# Mutations in an antibody Fv against a halobacterial winged helix-turn-helix domain

A tryptophan, next to a proline in a surface loop, marked the binding site on this winged helix-turn-helix domain-containing protein from Halobacteria. Much of the surrounding surface was acidic. All structures and binding effects described here were computed, and none was measured.

Target sequence: MSRKPARWMCTLDERILEHLSEDPWSTPKYMSRAIKLTASRGRVEERCLMLSQVGLIAPIFNDSNMYEITGEGEEYLDGELDAENRPRPSPRARQDR

Starting Fv: VH: EVQLQESGPSLVKPSQTLSLTCSVTGDSITNRAWSWIRKFPGNKLEYMGYISIPGIPQYHPSLKSRISITRDTSKNQHYLQLSSVTTEDTATYYCANTRLNYWGEGTLVTVSA VL: DIVLTQSPATLSVTPGDSVSLSCRASQSVSDYLHWYQQKSHESPRLLIKYISLRESGIPSRFSGSGSGTDFTLSINSVETEDFGMYFCQQRANFQFTFGGGTKLEIK

Structure prediction before any mutation:
């Protein structure tokens, strides 16, 4: 079944979700080196924060930089979740005020 | 298609080190995280630990002092070592990917004097 | 440590019966609760991931439900191929604990 991405999502988000479906816990540092799409650690971290805000991934505990995919993230990968019709992430959630 | 096969001795004496190999075909072992699971007599499953995609192991706390999970990317194999075994370590040992949707056939290891 | 308690330990049924298998966690596991089947002389097979998501190739007669600490695997109209062991597993911490299992056997 085809995936149903939201317009805020990009190709890197797909690679992050795919990686976390295979490795239960991973960091933006490792993913930036392992994913076969050029992306800085900072860029991967930004995408992880956005994916986490909408519940497709989650940190393994509060304030962790290590993430796991959630059931909703797996549902998205299987084409069973429509990401567009869900609350959008805030790109400035982690930025200084 | 990913396939896994365990190999190693079927009989180990108490106090020795149990050593098993998991051979993987159909994918590079660097693309996935890999797990060891065992099933005791009486149908009880225990998740023993895994080695992550970057090669970092994680172990069940009860085994941490005795277990080692490693890999050799050139042979496309990953390994289990369990030291200081007792008869309570008698079990069928499975390798699997950490998602647990690909499993080996399992190998019975008996610990007996 | 998270402990998973499955009940009943053994469930004897006739093909065509519908059954429910219980898994209770000692603390919340969020949605990180999975179900496996193991038939005699076979390796375990992933059935249900994240409480209710069927793995690819799993028949629709299998379904999962629950939340928090109480979870159920349901089999609608048991078939002869369904007899065997069923295990729940939590993945909320790195211990990835399995429950003690329920044996589904022919009556």
């Amino acid at each position: 079944m085809s995936r149903k991405p939201a317009r805020w999502m990009c190709t890197l988000d797909e690679r992050i979700l795919e990686h976390l479906s295979e490795d239960p816990w991973s960091t933006p540092k490792y993913m930036s080196r392992a994913i076969k799409l050029t992306a800085s650690r900072g860029r991967v971290e930004e995408r992880c924060l956005m994916l986490s805000q909408v519940g497709l991934i989650a940190p393994i505990f509060n304030d962790s930089n290590m993430y796991e995919i959630t059931g909703e993230g797996e549902e998205y990968l299987d084409g069973e979740l429509d990401a567009e019709n869900r609350p959008r992430p805030s790109p400035r959630a982690r930025q200084d005020r | 298609e990913v396939q896994l096969q365990e190999s190693g001795p079927s009989l180990v004496k108490p106090s020795q080190t149990l050593s098993l190999t998991c051979s993987v075909t159909g994918d590079s072992i660097t693309n996935r995280a890999w797990s060891w699971i065992r099933k005791f007599p009486g149908n009880k499953l225990e998740y023993m630990g895994y080695i992550s995609i970057p090669g970092i192991p994680q172990y069940h706390p009860s085994l941490k002092s005795r277990i080692s999970i490693t890999r050799d990317t050139s042979k496309n194999q990953h390994y289990l070592q369990l030291s200081s075994v007792t008869t309570e370590d008698t079990a069928t040992y499975y390798c699997a990917n950490t998602r647990l949707n690909y499993w080996g056939e399992g190998t019975l290891v008996t610990v007996s004097a | 440590d998270i402990v998973l308690t499955q009940s009943p330990a053994t469930l004897s049924v006739t093909p065509g019966d519908s059954v429910s298998l219980s898994c209770r966690a000692s603390q919340s596991v969020s949605d990180y609760l999975h179900w496996y089947q193991q038939k005699s002389h076979e390796s375990p097979r992933l059935l249900i991931k994240y409480i209710s998501l069927r793995e690819s190739g799993i028949p629709s007669r299998f379904s999962g439900s629950g939340s928090g600490t109480d979870f159920t695997l349901s089999i609608n109209s048991v078939e002869t191929e369904d007899f065997g062991m069923y295990f729940c597993q939590q993945r909320a911490n790195f211990q990835f604990t399995f429950g003690g299992g329920t044996k589904l056997e022919i009556k």

Antibody residues are labelled heavy or light and numbered sequentially along each chain; all other residues belong to the target. Each trial was made from, and compared with, the parent sequence, meaning the best design up to that point.

## The S21–W25 stretch and its surroundings

In the first trial, there was reason to expect that light F94→M made binding much weaker. This CDR-L3 phenylalanine had rested against W25, and the variant could not be placed reliably on the target. Methionine is hydrophobic but lacks a rigid ring; without a dependable structure, however, the cause of the loss remained open.

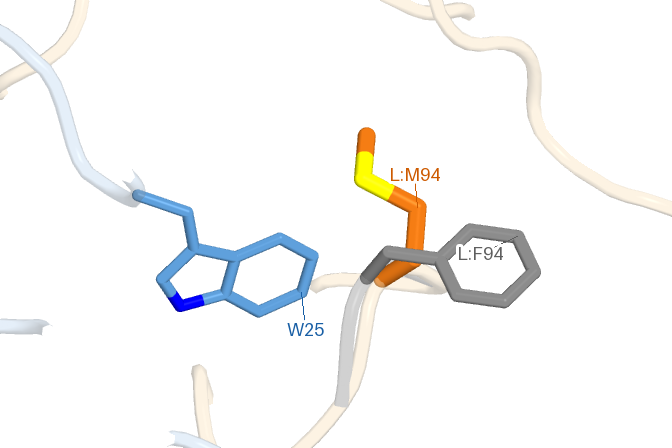
Light F94→M near W25, overlaid on the parent's pose, with the old side chain gray, the new one orange and target residues blue. In every panel, a dashed line is a polar contact in that particular model; the text counts only contacts that most of the models share.

In the variant combining heavy R99→Q, light K49→R and light R91→I, the predicted interaction was greatly weakened. Heavy R99 had hydrogen-bonded to the S21 backbone and formed a salt bridge with E74. Light K49, in the framework, had paired with E74 and D78, while light R91 only grazed P24 and E68. The variant's binding geometry was uncertain. Removing positive charge beside an acidic surface may have hurt, but the mutations were not separated.

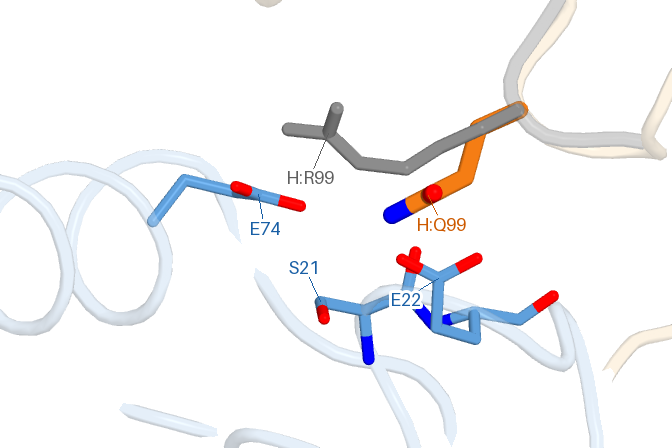
Heavy R99→Q with S21, E22 and E74, overlaid on the parent's pose.

The predicted effect of heavy I53→V was much weaker binding. The CDR-H2 isoleucine had lain against H19, E22 and D23, with a backbone hydrogen bond to D23. No trustworthy complex emerged for valine. It is only one carbon smaller, which suggested a need for close fit here.

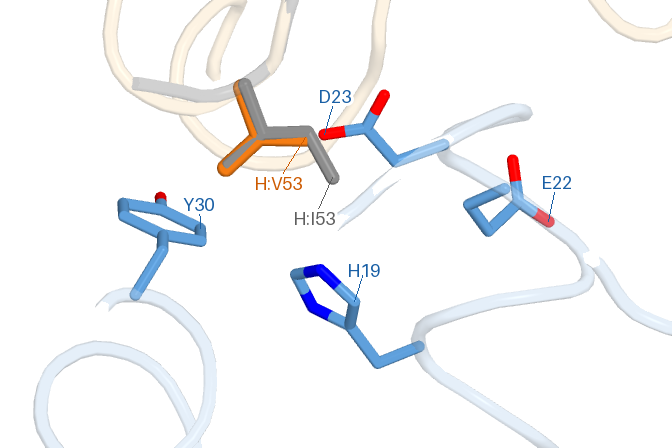
Heavy I53→V with H19, E22, D23 and Y30, overlaid on the parent's pose.

## The acidic face from E68 to E80

On the next prediction, light L53→R would make binding stronger. The CDR-L2 leucine had touched G71 and E75. Arginine stayed against E75 and formed salt bridges with E75, D78 and E80, so its long, positive side chain appeared to suit this cluster of carboxylates. Elsewhere, heavy Y50 reached W25, heavy R99 paired with E22 and light R91 with E68, while light Y50 lost its hydrogen bond to the I69 backbone. The mutation was carried forward.

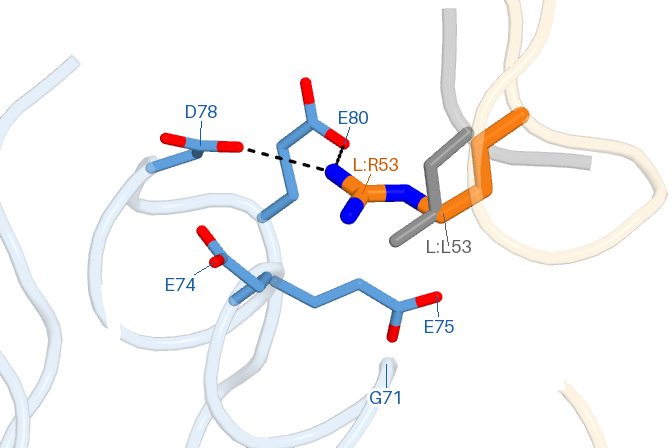
Light L53→R with G71, E74, E75, D78 and E80.

With light S30→R, predicted affinity increased relative to the parent sequence. The CDR-L1 serine had made no lasting contact, whereas arginine reached E68 and formed a salt bridge. Light R91 gave up its bonds to E68 and the I69 backbone, so the new arginine may simply have been the better-placed partner for E68. This mutation was also kept.

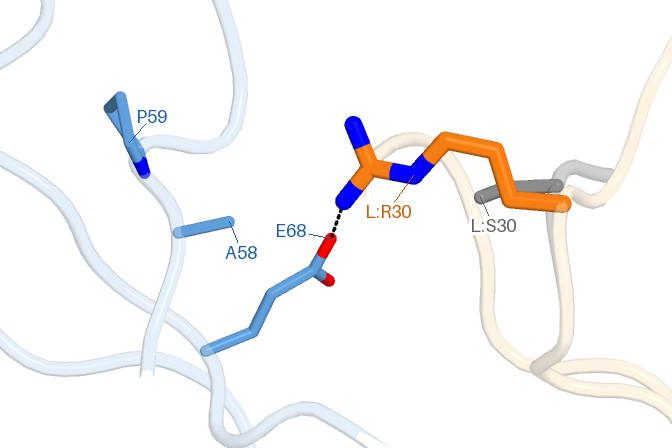
Light S30→R with A58, P59 and E68.

The computed binding call for light Y50→Q was a large loss. The CDR-L2 tyrosine had covered T70, G71 and E74, and the variant's position on the target was unresolved. A flexible, polar amide was probably a poor substitute for that broad, largely nonpolar surface.

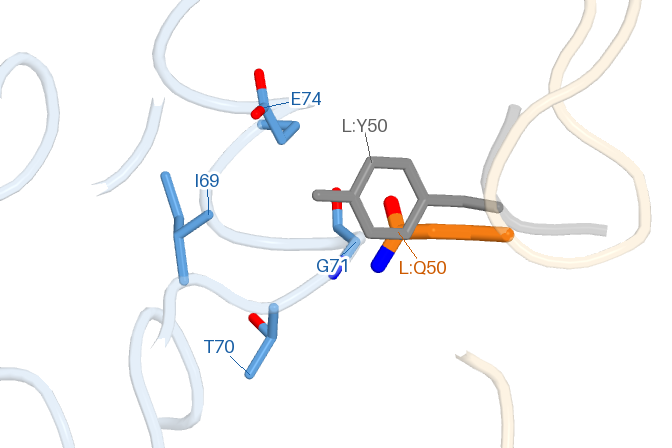
Light Y50→Q with I69, T70, G71 and E74, overlaid on the parent's pose.

## Y30 and E75 on the target's helices

There was reason to expect that heavy I56→E made binding weaker. In the parent sequence, this CDR-H2 isoleucine leaned on Y30; glutamate made no persistent contact. The change presumably cost a hydrophobic contact while bringing negative charge toward an acidic target.

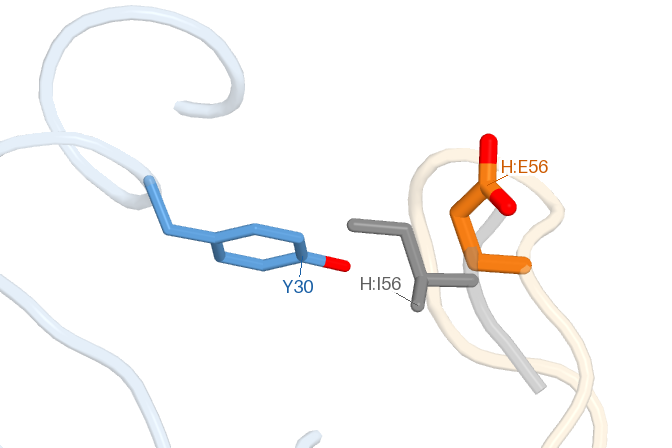
Heavy I56→E with Y30.

In the light R53→I variant, the modelled interaction was greatly weakened. Isoleucine touched G71 and E75, like the original leucine, but could not maintain the salt bridges to D78 and E80. Light Y50 regained its bond to I69, while heavy Y50 and light R91 lost contact with W25, and light F94 with M66. In this background, both the missing charge and the looser contacts elsewhere may have contributed.

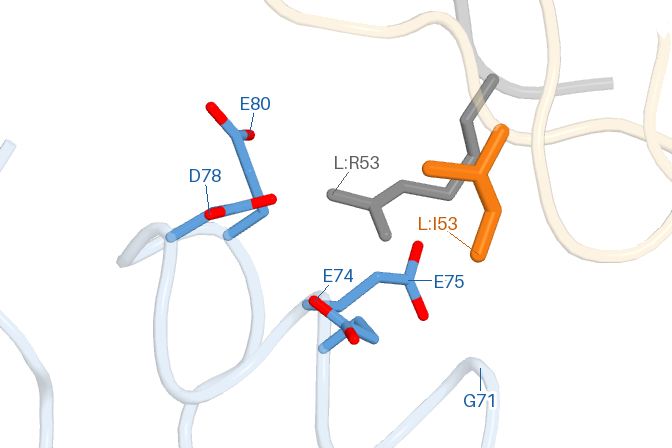
Light R53→I with G71, E74, E75, D78 and E80.

## CDR-H3 and the light-chain loops

The expected effect of heavy R99→K together with light D31→E and light L33→F was stronger predicted binding. In CDR-H3, lysine kept the E74 salt bridge and hydrogen-bonded to S21, though it lost arginine's packing against S21 and E22. The longer light E31 retained the hydrogen bond to the G71 backbone and added contact with T70. Light position 33 had no stable target contact before or after. No single mutation could be credited, and all three entered the parent sequence.

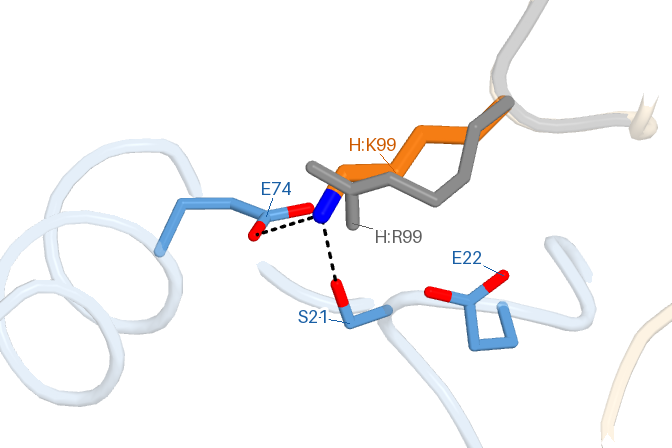
Heavy R99→K with S21, E22 and E74.

On the following prediction, heavy K99→R, light R53→I and light F94→M together would make binding about the same. Heavy R99 lay against S21 and E22 and bridged to both E22 and E74. Light I53 again lacked the bridges to D78 and E80, while light M94 preserved phenylalanine's contacts with W25, I60 and M66. New hydrogen bonds joined heavy N31 to K36, light R30 to the I60 backbone and light Y50 to the I69 backbone.

Each light-chain mutation had caused a large predicted loss alone, so their costs apparently depended on background. The added contacts may have compensated. The parent sequence was retained.

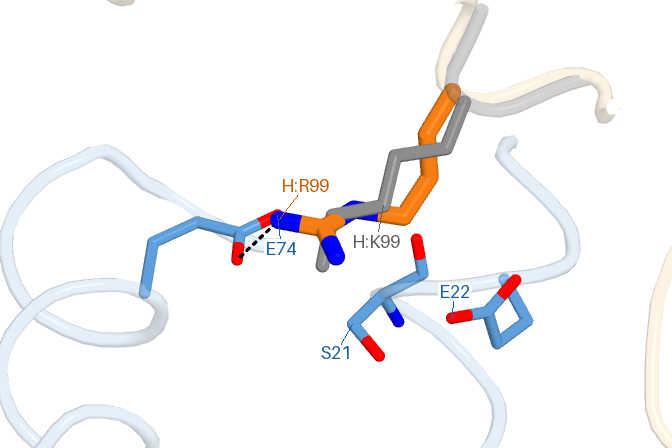
Heavy K99→R with S21, E22 and E74.

## Aromatic side chains facing P24, W25 and E68–E74

With light Y32→P, light Y50→H and light F96→L, predicted affinity decreased sharply relative to the parent sequence. Light P32 still touched E68 but lost tyrosine's hydrogen bonds to E68 and the I69 backbone. Light H50 kept T70 and G71 but lost E74, and light L96 kept W25 but lost P24. Heavy-chain contacts also shifted, with some gained and others lost. Shrinking these side chains together probably spoiled the fit, although their individual shares were unknown.

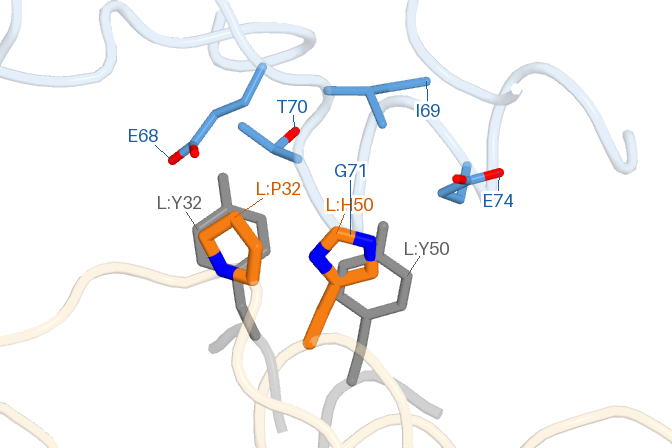
Light Y50→H and Y32→P with E68, I69, T70, G71 and E74.

The computed binding call for light Y50→L was essentially no change. Leucine still rested against E74, but lost the hydrogen bond to it and the contacts with T70 and G71. Heavy T30 and N31 gained hydrogen bonds to K36 and light R91 reached P24, while heavy Y50 left P24 and heavy I53 left E22. Hydrophobic bulk, perhaps aided by these adjustments, seemed sufficient without a ring. The parent sequence kept its tyrosine.

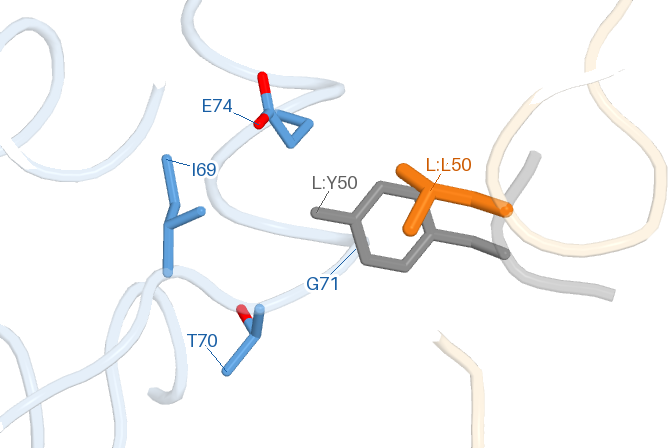
Light Y50→L with I69, T70, G71 and E74.

There was reason to expect that light F96→S made binding weaker. The CDR-L3 phenylalanine had contacted P24 and W25, and serine held neither. Heavy K99 gained a salt bridge to E22, but heavy Y50 lost P24, light Y32 its bond to E68 and light R53 its bridge to D78. The ring may therefore have steadied the wider interface as well as covering the loop.

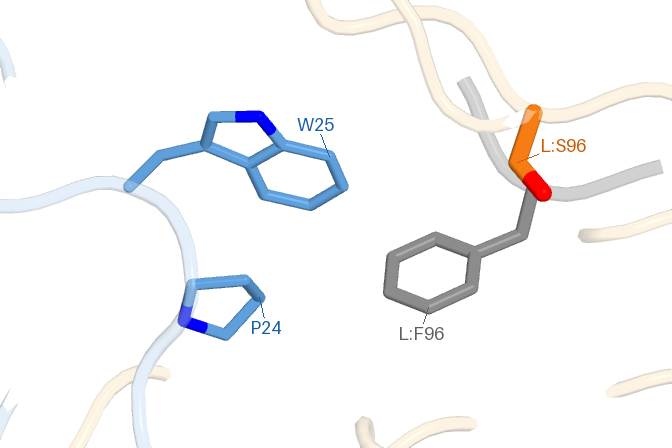
Light F96→S with P24 and W25.

In the light Y50→S variant, the predicted interaction was weakened. Serine kept none of tyrosine's contacts with T70, G71 and E74. Light E31 also lost T70, light R91 lost W25 and heavy I53 lost E22, although heavy N31 bonded to K36. Alongside the glutamine and leucine results, this suggested that nonpolar bulk mattered more here than hydrogen bonding.

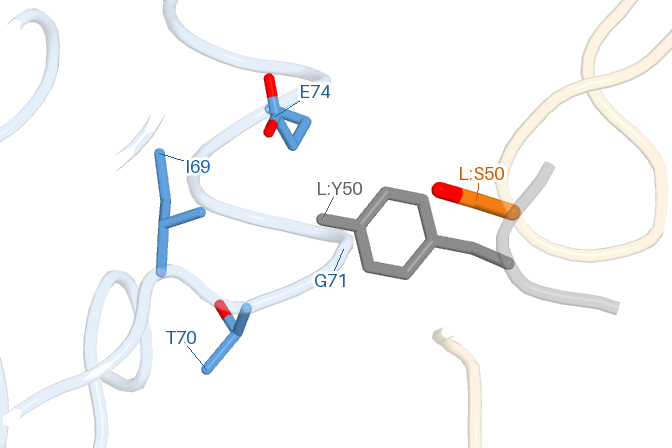
Light Y50→S with I69, T70, G71 and E74.

The modelled effect of heavy Y50→L was much weaker binding. This CDR-H2 tyrosine had lain against P24 and W25, whereas leucine engaged neither, and light R53 lost its bridge to E80. Proline and tryptophan both pack well against aromatic rings, and leucine probably lacked the necessary reach and flat face.

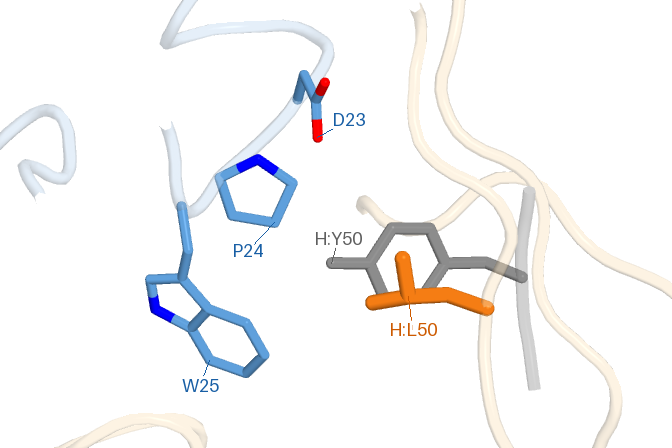
Heavy Y50→L with D23, P24 and W25.

## The resulting interface

The best design carried heavy R99→K and light S30→R, D31→E, L33→F and L53→R. Its interface was modelled with confidence, and its predicted binding was much stronger than that of the starting Fv.

Final Fv: VH: EVQLQESGPSLVKPSQTLSLTCSVTGDSITNRAWSWIRKFPGNKLEYMGYISIPGIPQYHPSLKSRISITRDTSKNQHYLQLSSVTTEDTATYYCANTKLNYWGEGTLVTVSA VL: DIVLTQSPATLSVTPGDSVSLSCRASQSVREYFHWYQQKSHESPRLLIKYISRRESGIPSRFSGSGSGTDFTLSINSVETEDFGMYFCQQRANFQFTFGGGTKLEIK

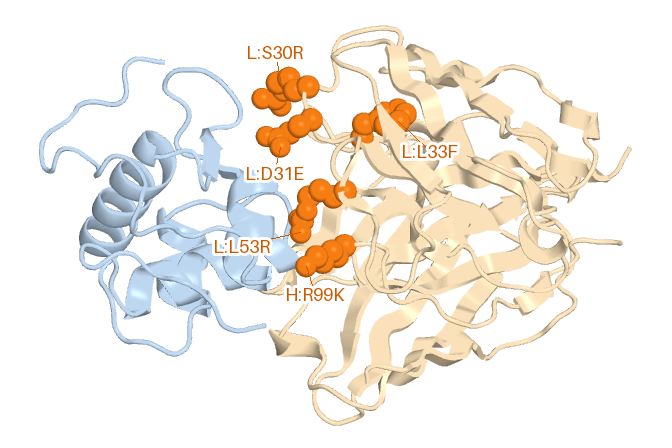
The final complex, with the target pale blue, the Fv pale orange and side chains that differ from the start as orange spheres.

The predictions favored aromatic side chains around P24 and W25, at heavy 50 and light 96, and less consistently at light 94. They favored isoleucine at heavy 53 against H19, E22 and D23, and a hydrophobic residue at heavy 56 against Y30. Light 50 was best filled by a sizeable nonpolar surface, either tyrosine or leucine, against E74.

On the acidic face, the predictions favored long, positive side chains: arginine at light 30 for E68, arginine at light 53 for the E75, D78 and E80 cluster, and lysine or arginine at heavy 99 for E74. Light Y32 and K49 also engaged this face but were never changed alone. The changes to avoid were shortening heavy I53, replacing the rings at heavy 50 or light 96 with smaller side chains, placing glutamine or serine at light 50 or glutamate at heavy 56, and removing the charge at light 53 without compensating contacts.